Researcher: The target is a type II toxin-antitoxin system RelE/ParE family toxin from Phenylobacterium aquaticum.

Target sequence: MRVRFTRRAFNDLMAQVDWLEQFSPDAARRASQSIQDTLAWLADYPLAAPRVDADHRDVAVRFGRDGFFIRYRIDREDLVVVRVFHGRQAR

Starting minibinder: MKKSEKELYDLIEKFLSVESKTPEQKEELGKLAHKILSAKTKVDFDDKYSDTFEDVMFKHLAISANPQKISEEEYESAKEALKKLKAILESMN

Co-folded model of the target and the binder:
Amino acid sequence: MRVRFTRRAFNDLMAQVDWLEQFSPDAARRASQSIQDTLAWLADYPLAAPRVDADHRDVAVRFGRDGFFIRYRIDREDLVVVRVFHGRQAR
Amino acid sequence: MKKSEKELYDLIEKFLSVESKTPEQKEELGKLAHKILSAKTKVDFDDKYSDTFEDVMFKHLAISANPQKISEEEYESAKEALKKLKAILESMN
């Protein structure tokens, strides 16, 4: 499937990565790598993550202690990422 | 040109000026890719350009994450995407 990002999801992602960059450039790079790896896997297995409502699913991204969650929906051939949450962030 | 637009524009030009031949050049391009993505969040673009933004986002996210694993063809494709974004910025004046 083709992975797409909404503007909000892209801003969410960059907020997480930029926050990490302030403390550790290496951590920011590893977070980006983990997100990329999760999305590549998810594009092959778009139904693997559990639903959070009728239209959306949350997939966990393993990173550090808390990780991230990616909220997405499926729209025909597109896997549309709508949010990126820190693992302890309320959803 | 707004300050945030100028910042993004200057970063794009810097990325376009660096070759992708040596490991050191690729590392610099990785750092620039991250800065470009961060600077882009501060610029408001018309939604009609969403495909261009998405193309830039994916290519530069990959470069920032793993600059040494990016092929020459992929670097060239990323530069072409930035040329489109640069043209959009120029049209906003």
């Amino acid at each position: 499937m083709r992975v797409r990002f909404t503007r909000r999801a892209f801003n969410d992602l960059m907020a997480q990565v930029d926050w990490l960059e302030q403390f550790s450039p290496d951590a920011a790079r590893r977070a980006s790598q983990s997100i990329q790896d999760t999305l590549a896997w998810l594009a092959d297995y778009p139904l693997a993550a559990p639903r959070v409502d009728a239209d959306h699913r949350d997939v966990a991204v393993r990173f550090g202690r808390d990780g991230f969650f990616i909220r997405y929906r499926i729209d025909r051939e597109d896997l549309v990422v709508v949010r990126v949450f820190h693992g302890r962030q309320a959803r | 040109m707004k300050k945030s637009e100028k910042e993004l524009y200057d970063l794009i030009e810097k990325f376009l000026s660096v070759e992708s031949k040596t490991p050191e050049q690729k590392e610099e391009l990785g750092k620039l890719a991250h800065k470009i993505l961060s600077a882009k969040t501060k610029v408001d673009f018309d939604d009609k350009y969403s495909d261009t933004f998405e193309d830039v986002m994916f290519k530069h996210l990959a470069i920032s994450a793993n600059p040494q694993k990016i092929s020459e063809e992929e670097y060239e494709s990323a530069k072409e995407a930035l040329k489109k974004l640069k043209a959009i910025l120029e049209s906003m004046n």

Modeller: All structures and effects on binding here are computed estimates, untested by experiment.

Researcher: Give a verdict on the binder change Glu54Leu: tighter, looser or the same binding?

Modeller: Much looser, by prediction. Glu54, on the binder's third helix, lies against the target's Arg4 and forms a salt bridge with it. With leucine, no reliable complex emerges, perhaps because a purely hydrophobic side chain cannot satisfy the polar groups there. The starting design remains the current lead.

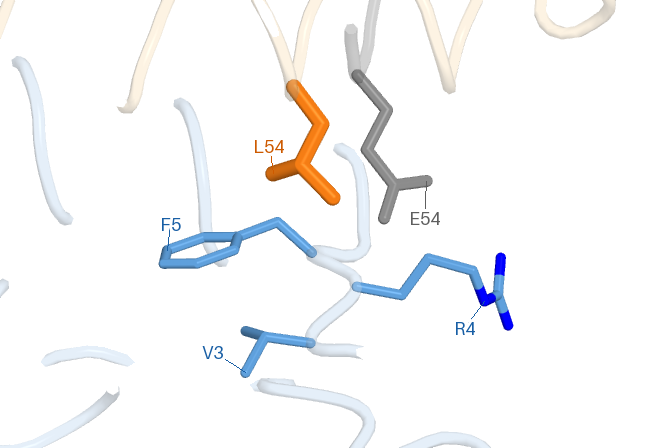
Glu54Leu beside target Val3, Arg4 and Phe5, with the old side chain gray, the new one orange and target residues blue. Dashes in these pictures mark polar contacts in a single prediction; only those that persist from model to model count as bonds in the text.

Researcher: How would you characterise the impact of Glu54Asn on the bound state?

Modeller: The bound state is predicted to be stabilised. Asparagine gives up the salt bridge but still touches target Arg4, and it hydrogen bonds to the backbone of target Phe5. Binder Ser50 gains a hydrogen bond to Arg4, and Ala62 one to target Gln36, while those to target Gln33 are lost. A short amide seems to suit this strand better than a charge. This becomes the current lead.

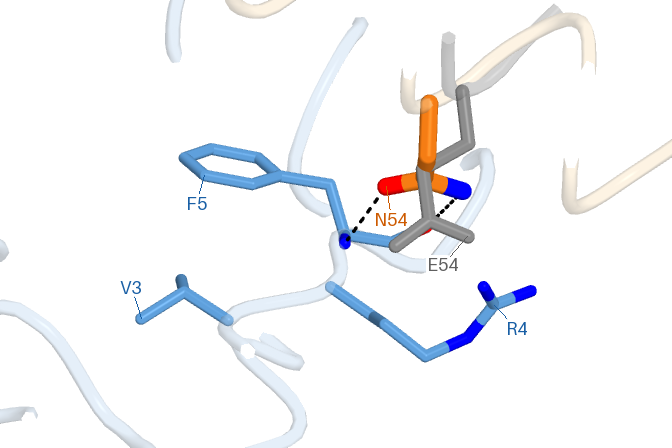
Glu54Asn beside target Val3, Arg4 and Phe5.

Researcher: Would Leu37Phe be a step backward for this binder?

Modeller: Yes, predicted binding worsens sharply. Leu37, on the second helix, rests on target Phe10 and Met14. Phenylalanine also reaches target Leu13, but binder His34 and Ser38 lose their hydrogen bonds to target Asp18. The larger ring may push the helix out of position.

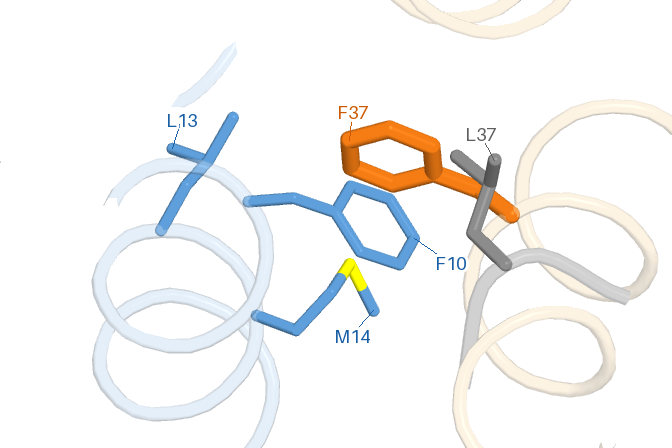
Leu37Phe with target Phe10, Leu13 and Met14.

Researcher: Is Glu27Asp + His34Met + Asn54Ala likely to gain or lose affinity?

Modeller: It is expected to lose a great deal, and has no dependable pose. In the current lead, Glu27 pairs with target Arg29, His34 bonds to target Asp18, and Asn54 bonds to the target backbone. Shortening the acid and removing the other polar groups puts all of these at risk, so the blame cannot be assigned.

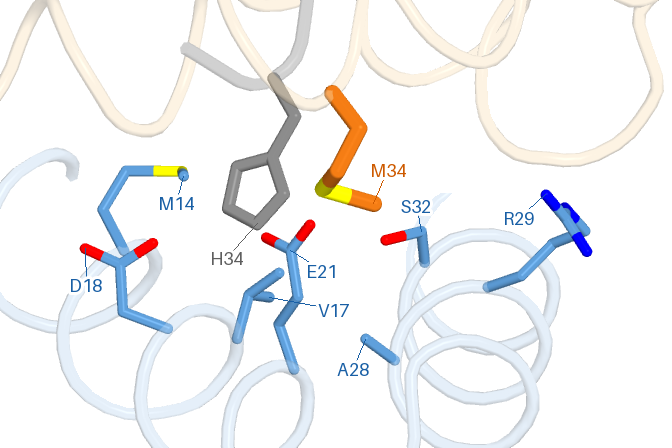
His34Met amid target residues including Val17, Asp18 and Glu21.

Researcher: Which direction does binding move with Leu37Pro?

Modeller: Steeply downward in the prediction. Proline still touches target Phe10 and Met14, but binder His34 loses its bond to target Asp18, Ser50 its bond to target Arg4, and Phe53 its contact with Phe10. Proline lacks the backbone NH a helix needs, so distortion is a plausible cause.

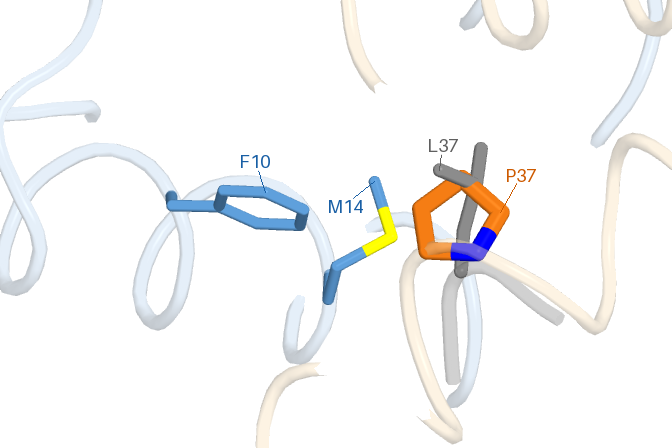
Leu37Pro with target Phe10 and Met14.

Researcher: Tighter, looser or the same with Glu27His + Thr41Trp + Met57Phe?

Modeller: Predicted to be far looser, with no convincing placement on the target. Histidine removes the acid facing target Arg29. Binder Thr41 and Met57 both touch target Phe10, so two larger rings could crowd it, though the effects cannot be separated.

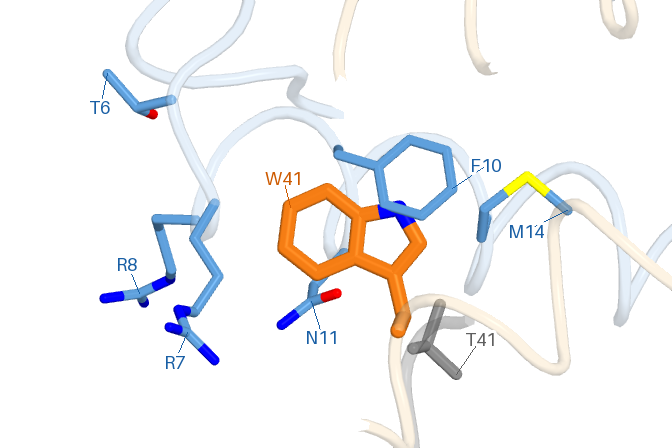
Thr41Trp, laid onto the earlier design's pose, near target Arg7, Phe10, Asn11 and Met14.

Researcher: What does Asp44Ser + Phe53Tyr do to the bound state?

Modeller: It is predicted to destabilise it. Asp44, in a binder loop, forms a salt bridge with target Arg7, whereas serine only grazes that arginine. Tyr53 keeps the contact with target Phe10, and backbone bonds to target Gln36 give way to one with Gln33. The lost charge pairing may matter, but neither change appears alone.

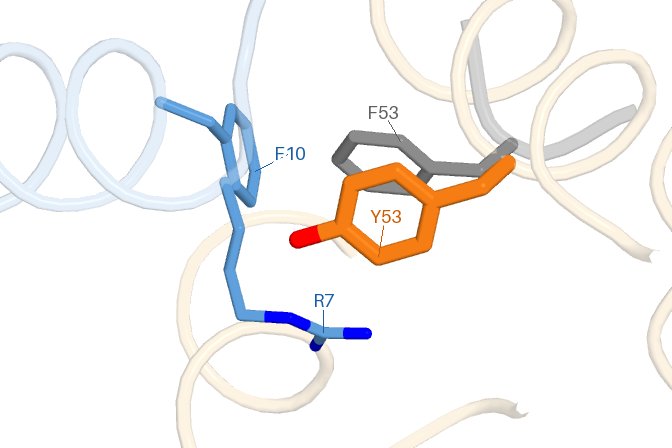
Phe53Tyr beside target Arg7 and Phe10.

Researcher: Would His34Tyr + Met57Tyr be a step backward?

Modeller: Yes, modelled binding worsens. Tyr34 keeps histidine's contacts with target Val17, Asp18 and Glu21 and adds Met14, while Tyr57 still touches target Phe5 and Phe10. However, binder Phe53 leaves Phe10, and Leu61 leaves target Gln36. The added bulk may be displacing neighbours.

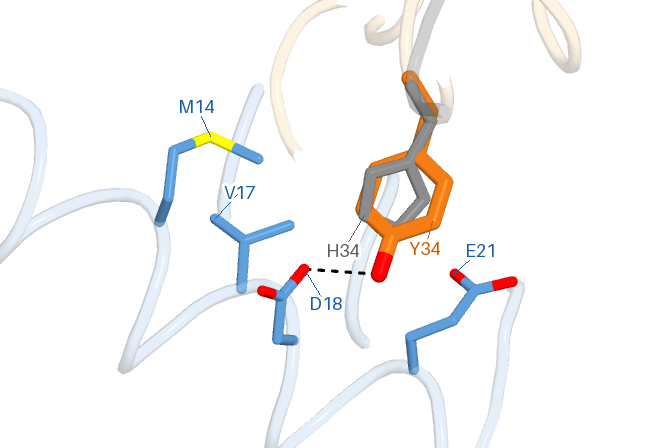
His34Tyr with target Met14, Val17, Asp18 and Glu21.

Researcher: Assess whether His34Tyr + Leu61Ala + Ala62Ile gains or loses affinity.

Modeller: A heavy loss is predicted, and the complex cannot be modelled with confidence. Binder Leu61 normally sits against target Leu13 and Gln36, and alanine would remove much of that packing. Isoleucine adds a branched side chain where Ala62's backbone bonds to Gln36, and tyrosine enlarges position 34. Any of them could contribute.

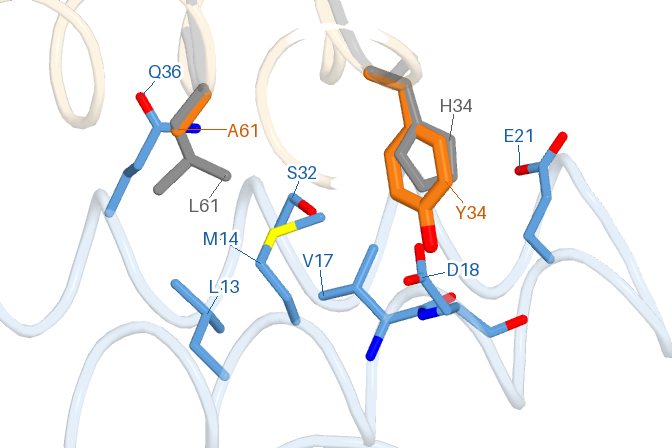
His34Tyr + Leu61Ala, laid onto the earlier design's pose, near target Leu13, Val17, Asp18 and Gln36.

Researcher: Which way does binding move with Thr41Ser?

Modeller: Downward, as computed. Serine still touches target Phe10 and Met14, but without threonine's methyl group it probably covers that hydrophobic patch less well. Further away, binder Leu61 and Ala62 lose their backbone bonds to target Gln36, while Ala65 gains one to Gln33.

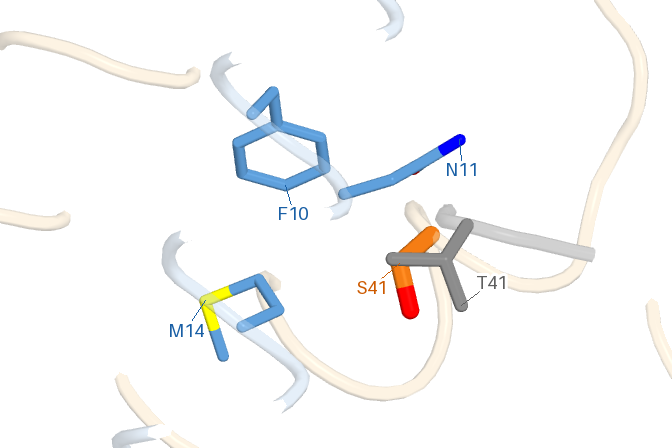
Thr41Ser with target Phe10, Asn11 and Met14.

Researcher: What is the verdict on Glu27Asp + Ser38Asn?

Modeller: Looser, the prediction says. Asn38 keeps serine's hydrogen bond to target Asp18, but Asp27 loses the salt bridge to target Arg29, probably for lack of reach. Binder His34 also slips away from target Glu21. Either change may be responsible, and the Glu54Asn design stays the current lead.

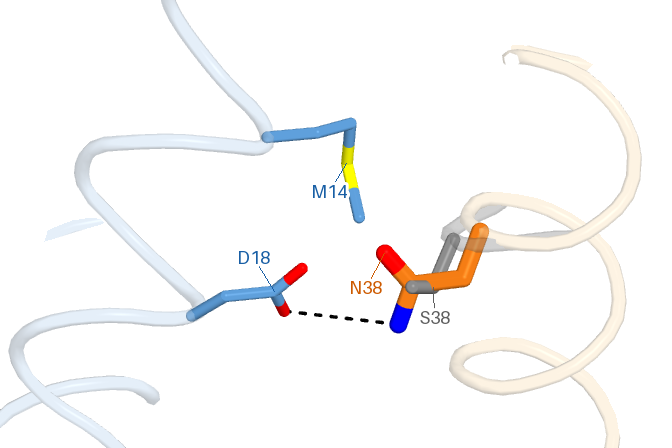
Ser38Asn beside target Met14 and Asp18.

Researcher: How does Phe53Glu + Met57Ala affect the bound state?

Modeller: The modelled bound state is stabilised. Position 53, on the third helix, trades packing against target Phe10 for a salt bridge with target Arg7, while binder Asp44 loses its own. Ala57 still touches Phe10 but no longer target Phe5. Binder Lys40 stops sitting close to the like-charged Arg7, and bonds to target Gln33 return. Better charge pairing and less crowding are both plausible reasons. The pair is carried into the current lead.

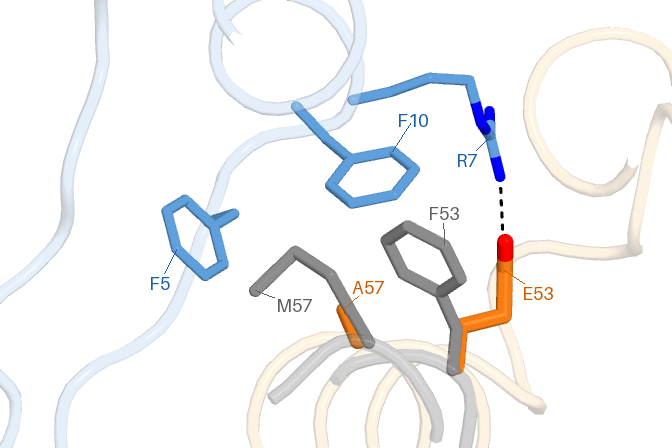
Met57Ala + Phe53Glu with target Phe5, Arg7 and Phe10.

Researcher: Would Asn93Gln be a step backward?

Modeller: More like standing still, by prediction. This is the binder's C-terminal residue, and neither amide makes lasting contact with the target. The change is not kept.

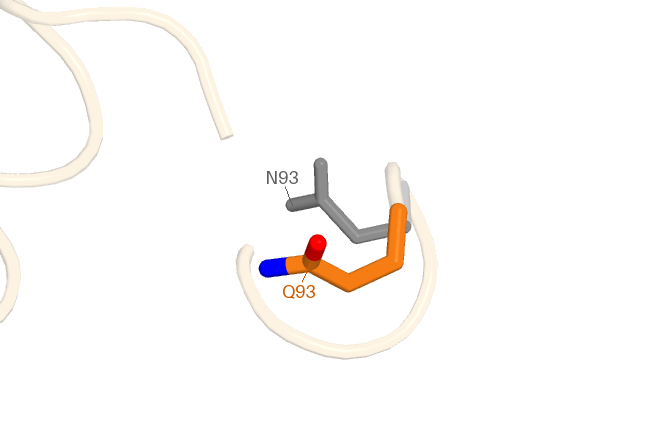
Asn93Gln, with no target residue close enough to be drawn.

Researcher: Is Ala62Ser likely to gain or lose affinity?

Modeller: Likely neither; predicted affinity holds. Ala62 now only brushes target Gln36, and serine makes a hydrogen bond to it. That bond may merely replace one to water. Alanine stays.

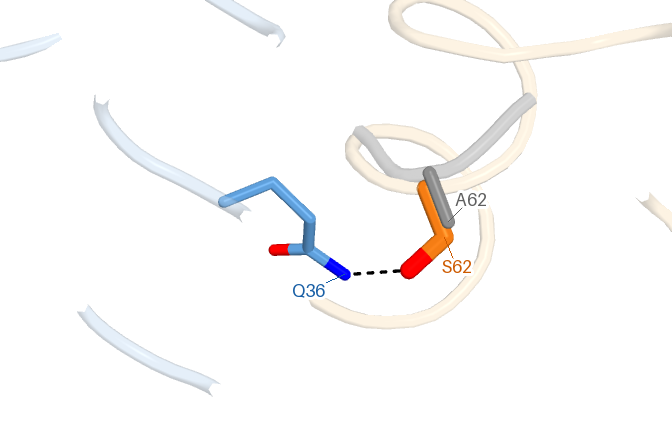
Ala62Ser beside target Gln36.

Researcher: Which direction does binding move with Lys6Gln + Lys40Met + Tyr49Met?

Modeller: Upward in the prediction. Tyr49, in the binder's loop, had no stable contact, but Met49 settles against target Phe5, Thr6, Arg7 and Phe10. Met40 keeps lysine's contact with Phe10 without its positive charge, and position 6 stays clear of the target. The loop's bonding shifts too: Arg7 now bonds to the backbones of binder Asp46 and Asp47 instead of Phe45, and the Asp47 salt bridge goes. Met49's packing is a tempting explanation, but it is not isolated. All three changes enter the current lead.

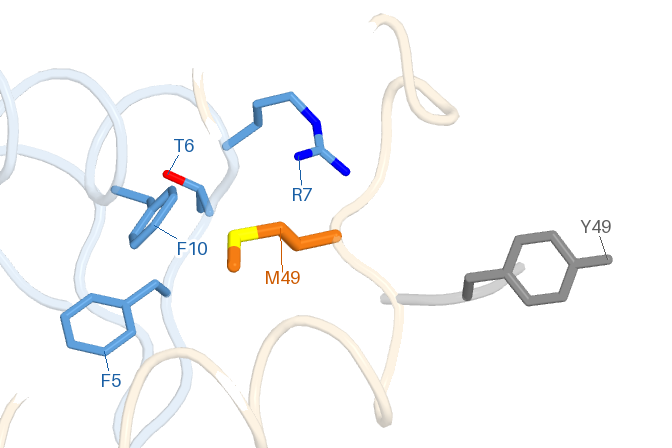
Tyr49Met, with the old binder laid onto the new pose, beside target Phe5, Thr6, Arg7 and Phe10.

Researcher: Tighter, looser or the same with Leu37Ile + Met40Trp + Asn54Phe?

Modeller: Far looser, as predicted, with no trustworthy pose. Binder Leu37 and Met40 both rest on target Phe10, and different branching or a large ring may fit poorly there. Phenylalanine also cannot make Asn54's side-chain bond to the backbone of target Phe5. Their separate costs are unknown.

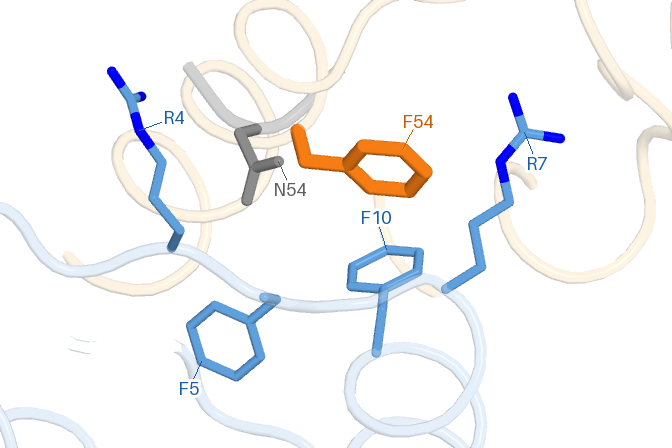
Asn54Phe with target Arg4, Phe5, Arg7 and Phe10.

Researcher: What is the impact of Asp51Tyr on the bound state?

Modeller: It is essentially unaltered in the model. Binder Asp51 formed a salt bridge with target Arg4 in the starting design but now only skims it, and tyrosine likewise skims target Arg2. Little seems to be lost or gained, and Asp51 stays.

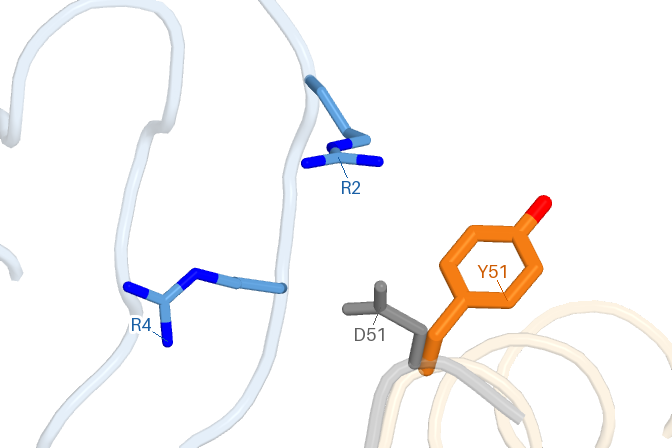
Asp51Tyr near target Arg2 and Arg4.

Researcher: Would Lys48Tyr be a step backward?

Modeller: No, predicted binding stays about level. Lys48, in the loop, hardly reaches target Arg7. Tyrosine hydrogen bonds to target Arg4, as does the backbone of binder Met49, but Asp47 loses its backbone bond to Arg7. These may cancel out, and the current lead stands.

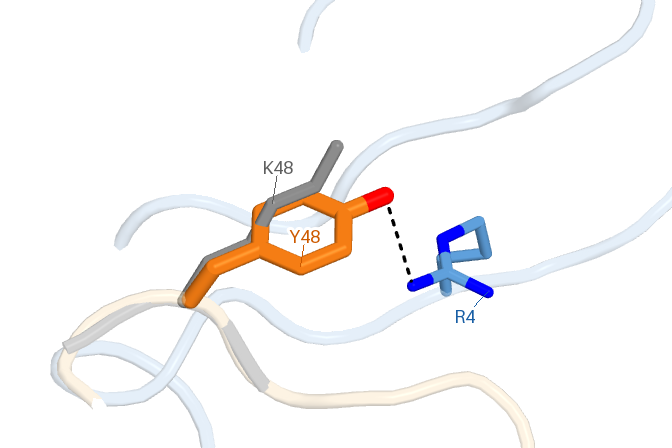
Lys48Tyr beside target Arg4.

Researcher: Which design is best overall?

Modeller: The one carrying Lys6Gln + Lys40Met + Tyr49Met + Phe53Glu + Glu54Asn + Met57Ala. It is predicted to bind far better than the starting design, with a confidently modelled interface.

Its sequence: MKKSEQELYDLIEKFLSVESKTPEQKEELGKLAHKILSAMTKVDFDDKMSDTENDVAFKHLAISANPQKISEEEYESAKEALKKLKAILESMN

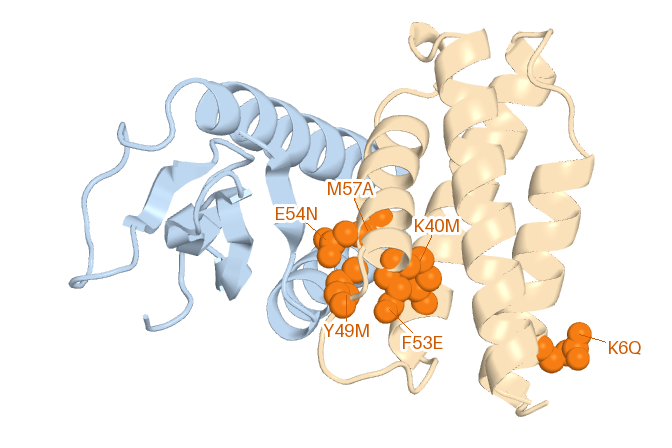
The whole final complex, with the target pale blue, the binder pale orange and side chains that differ from the start as orange spheres.

Researcher: What does this target want from a binder?

Modeller: The predictions favor closely fitted, modest side chains around target Phe10 and Met14. The binder supplies Leu37, Met40, Thr41, Met49 and Ala57, with Phe58 and Leu61 extending the packing to target Val3 and Leu13.

Around that core, they favor well-placed polar groups. The clearest case is a short amide at binder position 54, bonding to the backbone of target Phe5. The best design also has glutamates at 27 and 53 for target Arg29 and Arg7, and His34 and Ser38 for target Asp18, though their individual worth is not isolated.

They disfavor leucine at binder position 54, phenylalanine or proline at 37, and serine at 41. Combinations that add aromatic bulk around target Phe10 or shorten binder Glu27 also fare badly. Extra hydrogen bonds from binder positions 48 and 62 bring no predicted gain, so judge each new contact together with what it displaces.